The binder covers a surface of bacterial acylphosphatase formed by one helix, the loop leading into it, and nearby strands, including the target's C-terminal segment. The binder is a 120-residue nanobody, numbered sequentially along its chain. The structures are models, and every effect on binding described here comes from computation rather than experiment.

Target sequence: MKKHFKIKITGRVQGVWYRGSMQKKARQLGLSGFVRNETDGSVYAEAEGEEGKIKELVEWCRHGPELAKVEKVEVQEGAICEYMSFDILR

Starting nanobody: QVQLQESGGGLVQPGGSLRLSCAASGLSITDAVASWYRQAPGKERELVATTSTSGRITQYADSVKGRFTISRDNAKNTVSLQMNSLKPEDTAVYYCNLEVFYGGGEYSYWGQGTQVTVSS

A model of the two together, with the target as the first chain:
Amino acid sequence: MKKHFKIKITGRVQGVWYRGSMQKKARQLGLSGFVRNETDGSVYAEAEGEEGKIKELVEWCRHGPELAKVEKVEVQEGAICEYMSFDILR
Amino acid sequence: QVQLQESGGGLVQPGGSLRLSCAASGLSITDAVASWYRQAPGKERELVATTSTSGRITQYADSVKGRFTISRDNAKNTVSLQMNSLKPEDTAVYYCNLEVFYGGGEYSYWGQGTQVTVSS
């Protein structure tokens, strides 16, 4: 069953290739959605797809790419938006 | 060498339209985040419009929503901003920005800007 999750990642997560790495991981898991930087220094994402695969993505988010220092990952279920790919936004 | 060249700016009366274009060379826009920013005298540079790496998701500043449309043409390697119903408040230098993601890096490129002046 397709699910939608909103994900907020807090820490030293901007300028460390987080968005690019997350896109690569999400695509490997067959998920759609997007990732963007937030003005408060966090990274925000939405992921849609099979719930088990979203959980794998969220677990990856807790570590991130090598240079990231993730402090917190907040997850909230949301309504399906029917994203067609996993994109990067500003 | 990456270069972004904006064009299409100029002087226009209130209510008029302009179409800005940003031609990229030295890199493909196909997997880039493309954005338009503007800076009016005495103000900070602000995001006007952005389109996602696929082009399927767009976002606009509230002040331009419904009047401006960002688009991309991957085949021509260009990003455009259609600006309708222009107001004096839209007077600014408009900048094209591309962000690209390769090899474990994030790279940001800016054009030199094109002036838009909305005045009677």

Initially, the nanobody's CDR2 lies along the target's C-terminal segment, where binder Thr53 pairs backbone to backbone with target Ile88. CDR3 reaches target Trp17 and Arg19. Each mutant is compared with its parent, the best design up to that point, and all changes are in the binder.

The first mutant combines T50Y, S52T, I57T and Y102G. In CDR2, Thr50 rests against target Arg90, Ser52 hydrogen-bonds to target Asp87, and Ile57 packs against target Phe34, Tyr83 and Leu89. Tyr102 in CDR3 only grazes target Trp17. Predicted affinity following these changes turns out far lower, and no reliable complex emerges. Crowding at 50 or 52 and lost hydrophobic contact at 57 are all plausible causes.

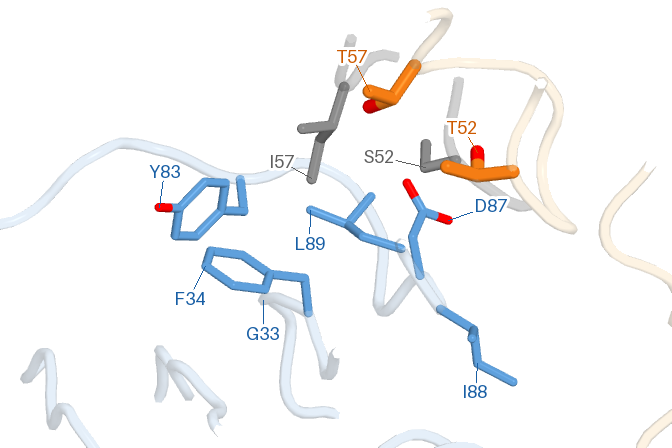
S52T and I57T near target Phe34, Tyr83, Asp87 and Leu89, with old side chains gray, new ones orange and target residues blue. The close-ups each come from a single predicted structure, whose polar contacts are dashed; only those that persist from model to model count as bonds in the text.

The next pairs S52R with R56H. Besides its hydrogen bond, Ser52 lies against target Asp87 and Leu89, while Arg56 contacts target Met84. The pair seems to hurt predicted binding badly, leaving the nanobody's placement uncertain. Arginine could in principle pair with aspartate, but it may be too long for the space serine occupies.

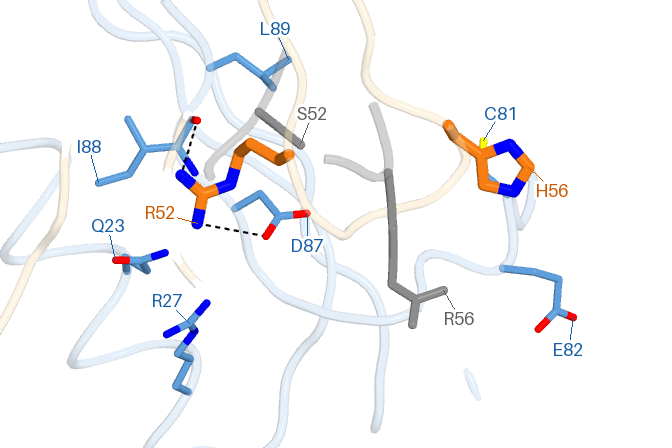
S52R and R56H with target Asp87, Ile88 and Leu89.

S52W, I57R, Q59S and E106L alter both loops. Ser52 and Ile57 flank target Leu89, Gln59 in CDR2 brushes target Arg36 and Leu89, and Glu106 in CDR3 contacts target Trp17 and forms a salt bridge with target Arg19. The modelled interaction suffers greatly, with no dependable binding arrangement. Added bulk at 52 and the loss of a complementary charge at 106 could each contribute.

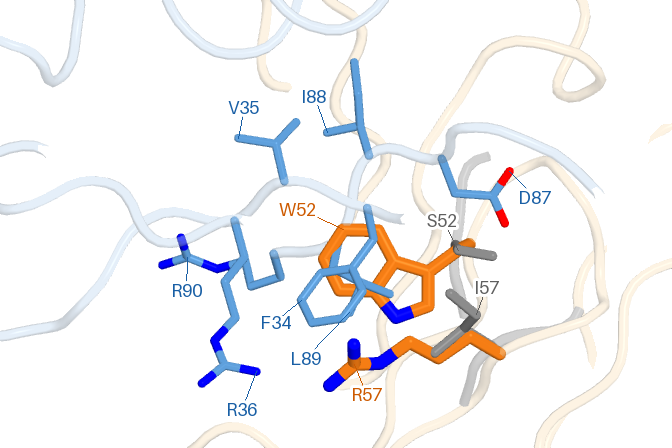
I57R and S52W, overlaid on the parent's pose, with target Phe34, Arg36, Asp87 and Leu89.

Another mutant carries S35W, S52A, S54N and Y102L. Ser35 in CDR1 has no consistent target contact and Tyr102 very little, whereas Ser52 and Ser54 both hydrogen-bond to target Asp87. One would expect this mutant to bind much more weakly than the parent, and its position on the target is unresolved. Alanine removes the hydroxyl at 52, although tryptophan at 35 might also disturb the nanobody itself.

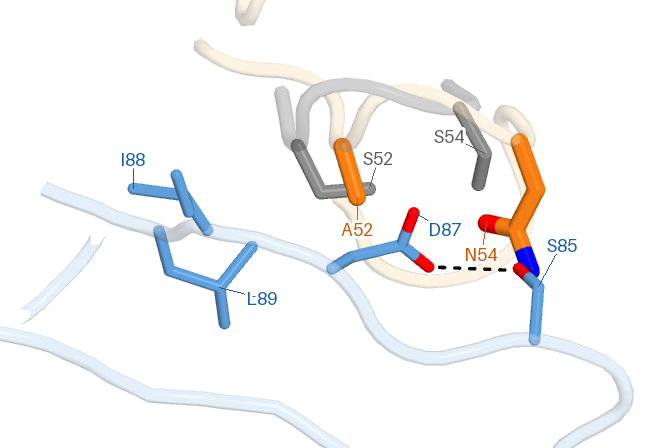
S52A and S54N beside target Ser85, Asp87 and Leu89.

V33F and F101T change the residues around target Ile88. Val33 in CDR1 touches it and target Leu89, and Phe101 in CDR3 touches it along with target Arg19 and Gly20. Together they leave a much weaker predicted binder without a settled pose. Enlarging one hydrophobic side chain while shrinking the other probably spoils the fit.

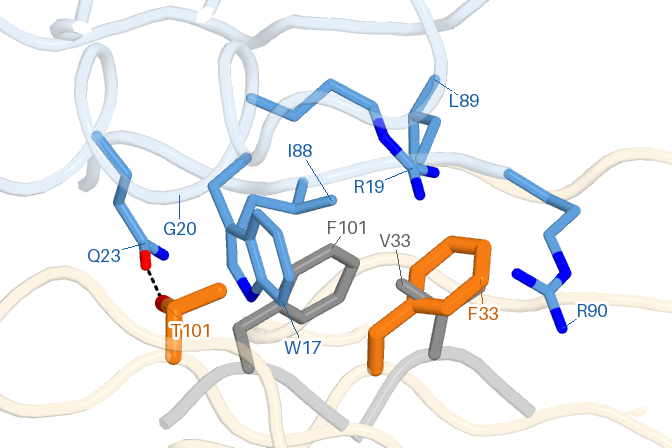
V33F and F101T with target Arg19, Gly20, Ile88 and Leu89.

S35D, T50D, S52V and G104M come next. Ser35 makes no lasting contact, Thr50 meets target Arg90, Ser52 bonds to target Asp87, and Gly104 in CDR3 skims target Trp17. Computed affinity is far lower, and no credible complex forms. Valine cannot hydrogen-bond through its side chain, and the new aspartates may be costly to bury, even with an arginine nearby.

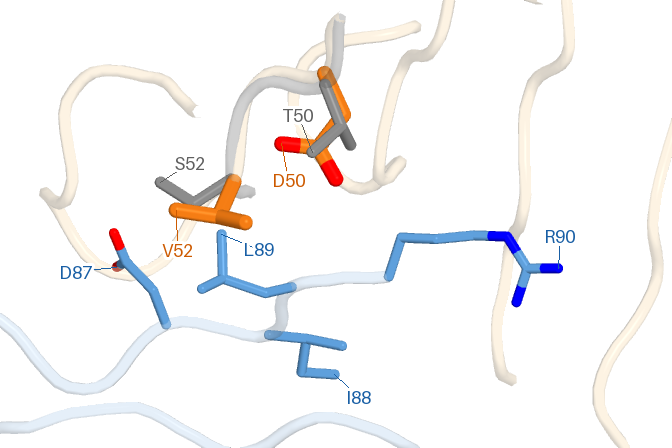
S52V and T50D, overlaid on the parent's pose, near target Asp87, Leu89 and Arg90.

S54Y and F101I replace a serine bonded to target Asp87 and the ring lying on target Arg19, Gly20 and Ile88. These changes appear to do severe harm to predicted binding, and the docking becomes unreliable. Tyrosine may be too large at 54, and isoleucine, though hydrophobic, lacks a flat face to lay against arginine.

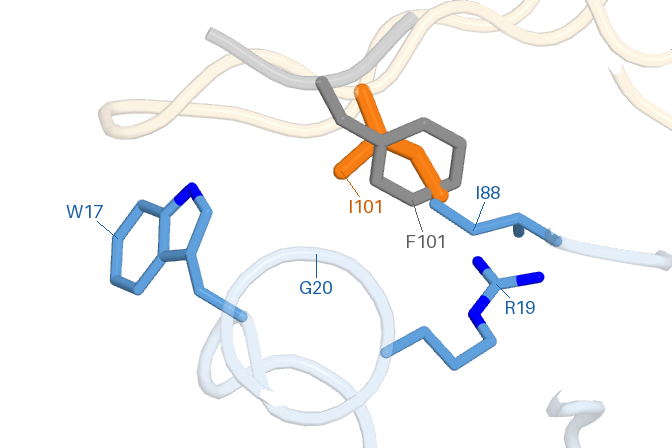
F101I with target Trp17, Arg19, Gly20 and Ile88.

S52Y and S54G replace both serines that hydrogen-bond to target Asp87. The predicted interaction deteriorates sharply, with no well-defined pose. The likely problem is that the aspartate loses its small hydroxyl partners just as a large ring arrives beside it.

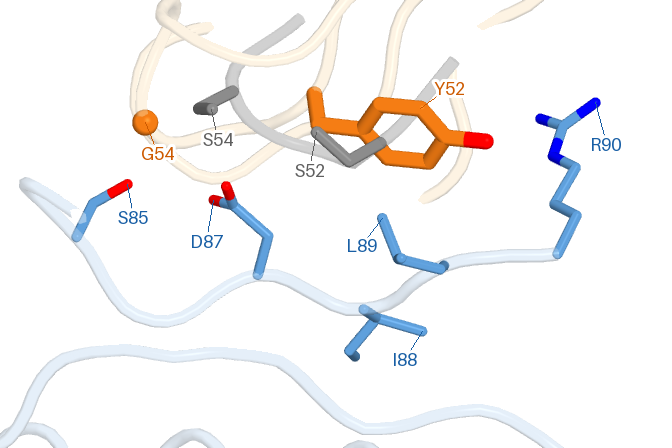
S52Y and S54G near target Ser85, Asp87 and Leu89.

Y102I and S108D affect CDR3, where Tyr102 is at the fringe of target Trp17 and Ser108 has no regular partner. This mutant is expected to bind about as tightly as the parent and is not carried forward. Ile102 makes no persistent contact, Asp108 lightly touches target Arg90, and binder Glu99 gains a salt bridge with that arginine. The contacts do not explain why this brings no benefit.

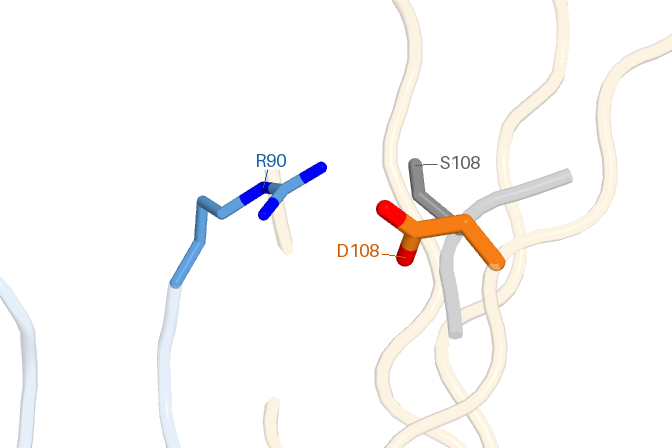
S108D beside target Arg90.

S54R and I57V alter the serine next to target Asp87 and the isoleucine against target Phe34, Tyr83 and Leu89. They make the nanobody a far weaker binder in the model, which cannot place it with confidence. Valine removes only a little hydrophobic surface, so the long arginine is the likelier cause, though neither is tested alone.

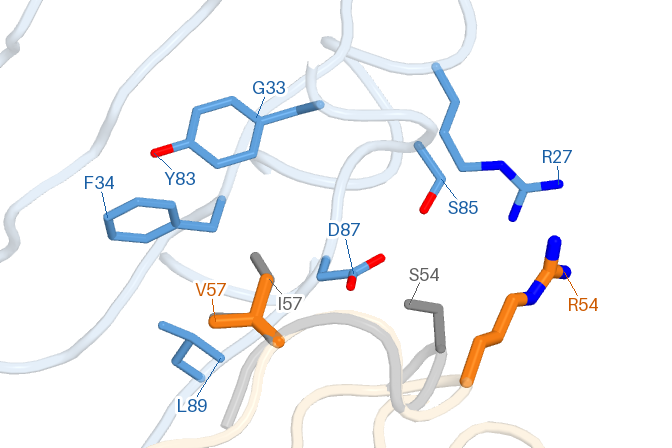
I57V and S54R with target Phe34, Tyr83, Asp87 and Leu89.

R56T and I57R change adjacent CDR2 residues, the first touching target Met84 and the second the target's Phe34, Tyr83 and Leu89 patch. Predicted affinity comes out lower. Thr56 hydrogen-bonds to target Asp87, and Arg57 still reaches Phe34 and Leu89 but loses Tyr83. It also brings a positive charge close to target Arg36, a repulsion that may outweigh the new bond.

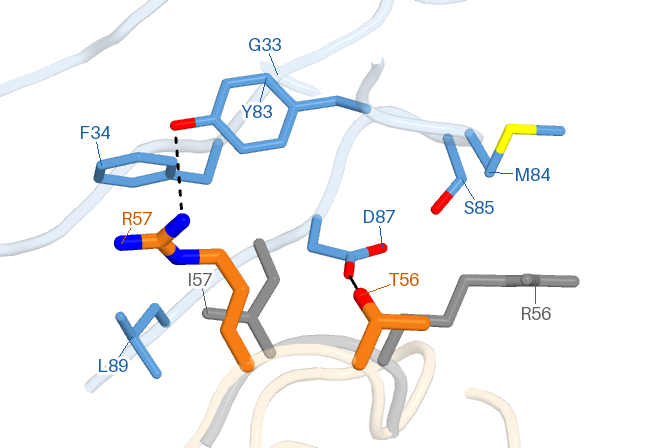
I57R and R56T with target Phe34, Tyr83, Met84, Asp87 and Leu89.

S54A, R56G, I57L and E106D involve residues that contact, respectively, target Asp87, Met84, the Phe34 patch, and Trp17 with Arg19. The set seems to do essentially nothing to predicted binding, so the parent stays. Ala54 and Gly56 make only faint contact, but Leu57 keeps the hydrophobic packing and Asp106 keeps the Arg19 salt bridge. The hydrogen bond from 54 is thus dispensable in this combination, suggesting that small size matters more there.

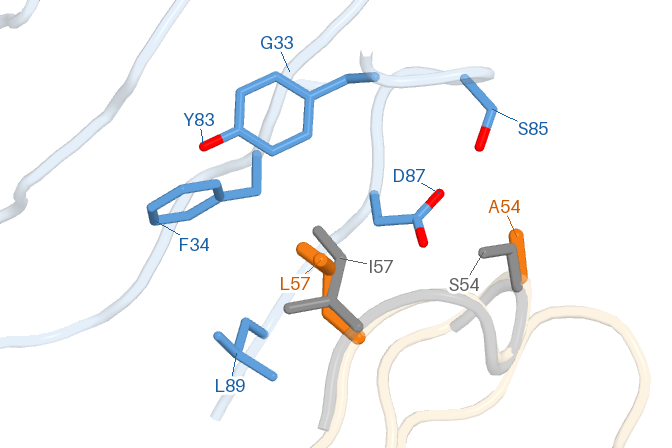
I57L and S54A with target Phe34, Tyr83, Asp87 and Leu89.

S52R is next combined with F101G, G104R and G105R. Ser52 bonds to target Asp87, Phe101 covers target Arg19, and both glycines adjoin target Trp17, with Gly105 hydrogen-bonding through its backbone. The computed interaction suffers heavily, and no trustworthy pose remains. Besides possible crowding at 52, the mutant loses an aromatic ring and adds positive charge to a loop facing Arg19.

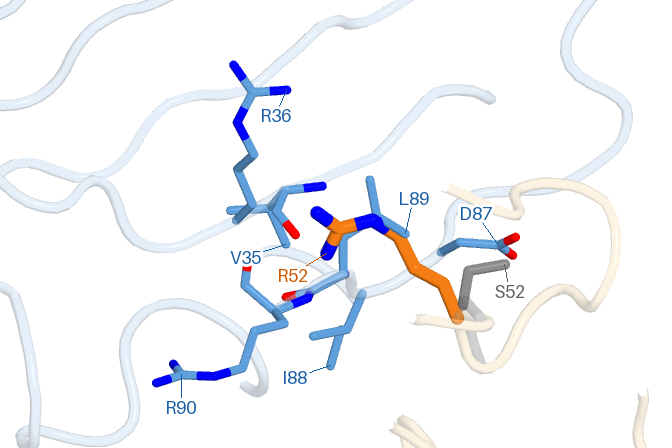
S52R, overlaid on the parent's pose, with target Asp87, Ile88 and Leu89.

Q59E and G104H modify two marginal contacts, those of Gln59 with target Arg36 and Leu89 and of Gly104 with target Trp17. One would expect this mutant to bind more tightly, and it becomes the parent. Glu59 forms a salt bridge with Arg36 and leans on Leu89, while His104 packs against Trp17 and makes a backbone hydrogen bond with it. Either the complementary charge or the added ring could account for the gain.

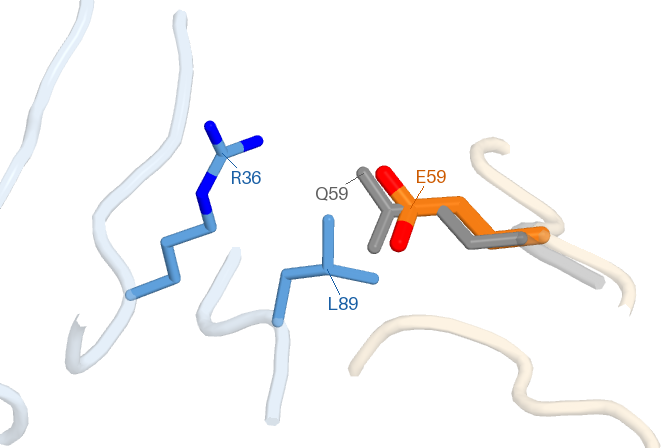
Q59E with target Arg36 and Leu89.

S54H and H104S replace the serine bonded to target Asp87 and the histidine now against target Trp17. They leave a much poorer predicted binder whose orientation is uncertain. Serine gives up the ring at 104, but since glycine there supported a complex, the larger side chain at 54 is more suspect.

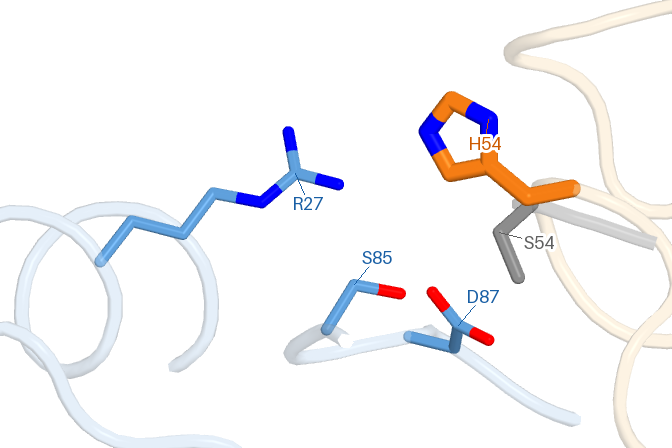
S54H near target Arg27, Ser85 and Asp87.

F101Y, Y102T, G103A and H104Y rewrite a stretch of CDR3. In the parent, Phe101 lies on target Arg19 and Ile88, Tyr102 and Gly103 lack stable contacts, and His104 engages target Trp17. Modelled affinity turns out higher, and all four changes are kept. Tyr101 retains the packing, Thr102 brushes target Trp17, Gly20 and Ser21, Ala103 sits against Ser21, and Tyr104 trades Trp17 for a hydrogen bond to target Lys24. Wider coverage of the helix apparently offsets the loss of contacts between binder Ile57 and target Tyr83 and between binder Glu99 and target Arg19.

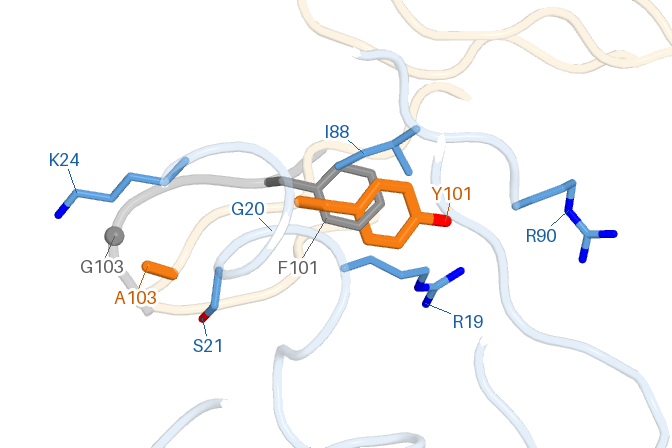
F101Y and G103A with target Arg19, Gly20, Ser21, Lys24 and Ile88.

A32S and A34L change two CDR1 alanines that have no sustained contact with the target. The pair seems to help predicted binding and is retained. Neither new residue engages the target, but neighbouring binder Asp31 gains a salt bridge with target Arg27. The effect is probably indirect, perhaps through a shift in the loop's shape.

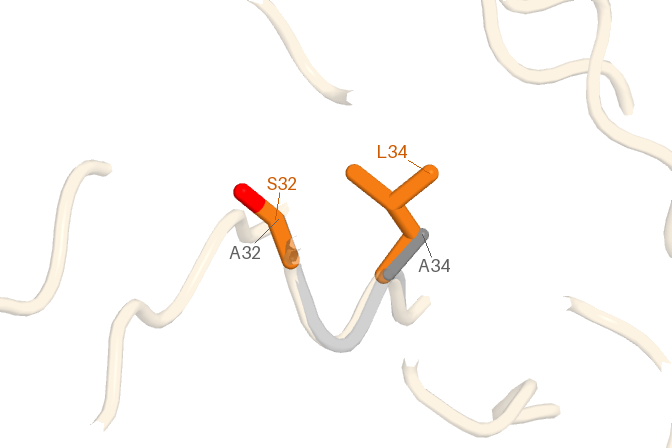
A32S and A34L, with no target residue close enough to be drawn.

This mutant is the best overall, differing from the start by A32S, A34L, Q59E, F101Y, Y102T, G103A and G104Y. It is predicted to bind far better than the starting nanobody, although confidence in its interface is only moderate.

Final nanobody: QVQLQESGGGLVQPGGSLRLSCAASGLSITDSVLSWYRQAPGKERELVATTSTSGRITEYADSVKGRFTISRDNAKNTVSLQMNSLKPEDTAVYYCNLEVYTAYGEYSYWGQGTQVTVSS

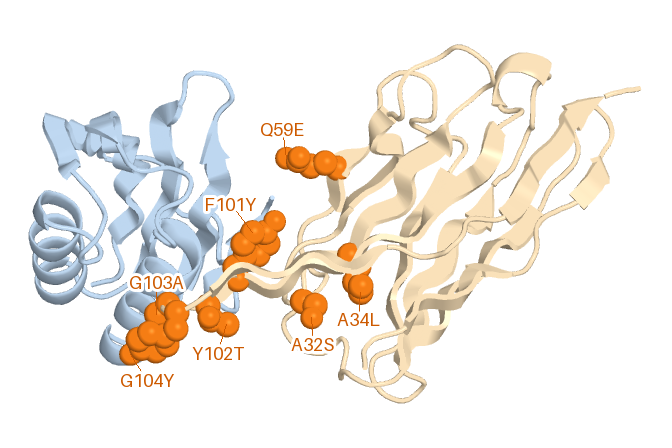
The final complex, with the target pale blue, the binder pale orange and side chains that differ from the start shown as orange spheres.

The predictions favor a binder that keeps CDR2 close against target Asp87, Ile88 and Leu89, with serine at 52, backbone pairing at 53, and serine or alanine at 54. Every mutant that replaces Ser52 or enlarges 54 fares far worse, although each carries other changes too. Isoleucine or leucine at 57 suits target Phe34 and Leu89, and an aromatic ring at 101 suits target Arg19 and Ile88. In the final model, binder Val33 also covers Ile88, while Tyr37, Leu47 and Thr50 meet target Arg90.

Around this core, the predictions favor acidic residues facing the target's arginines: binder Asp31 for Arg27, Glu59 for Arg36, and glutamate or aspartate at 106 for Arg19. Alanine at 103 and tyrosine at 104 extend contact to target Ser21 and Lys24. Extra acidity alone is no guarantee, as the mutant containing S108D shows. The models argue against bulk at 52 and 54, loss of the ring at 101, and positive charge close to the target's arginines.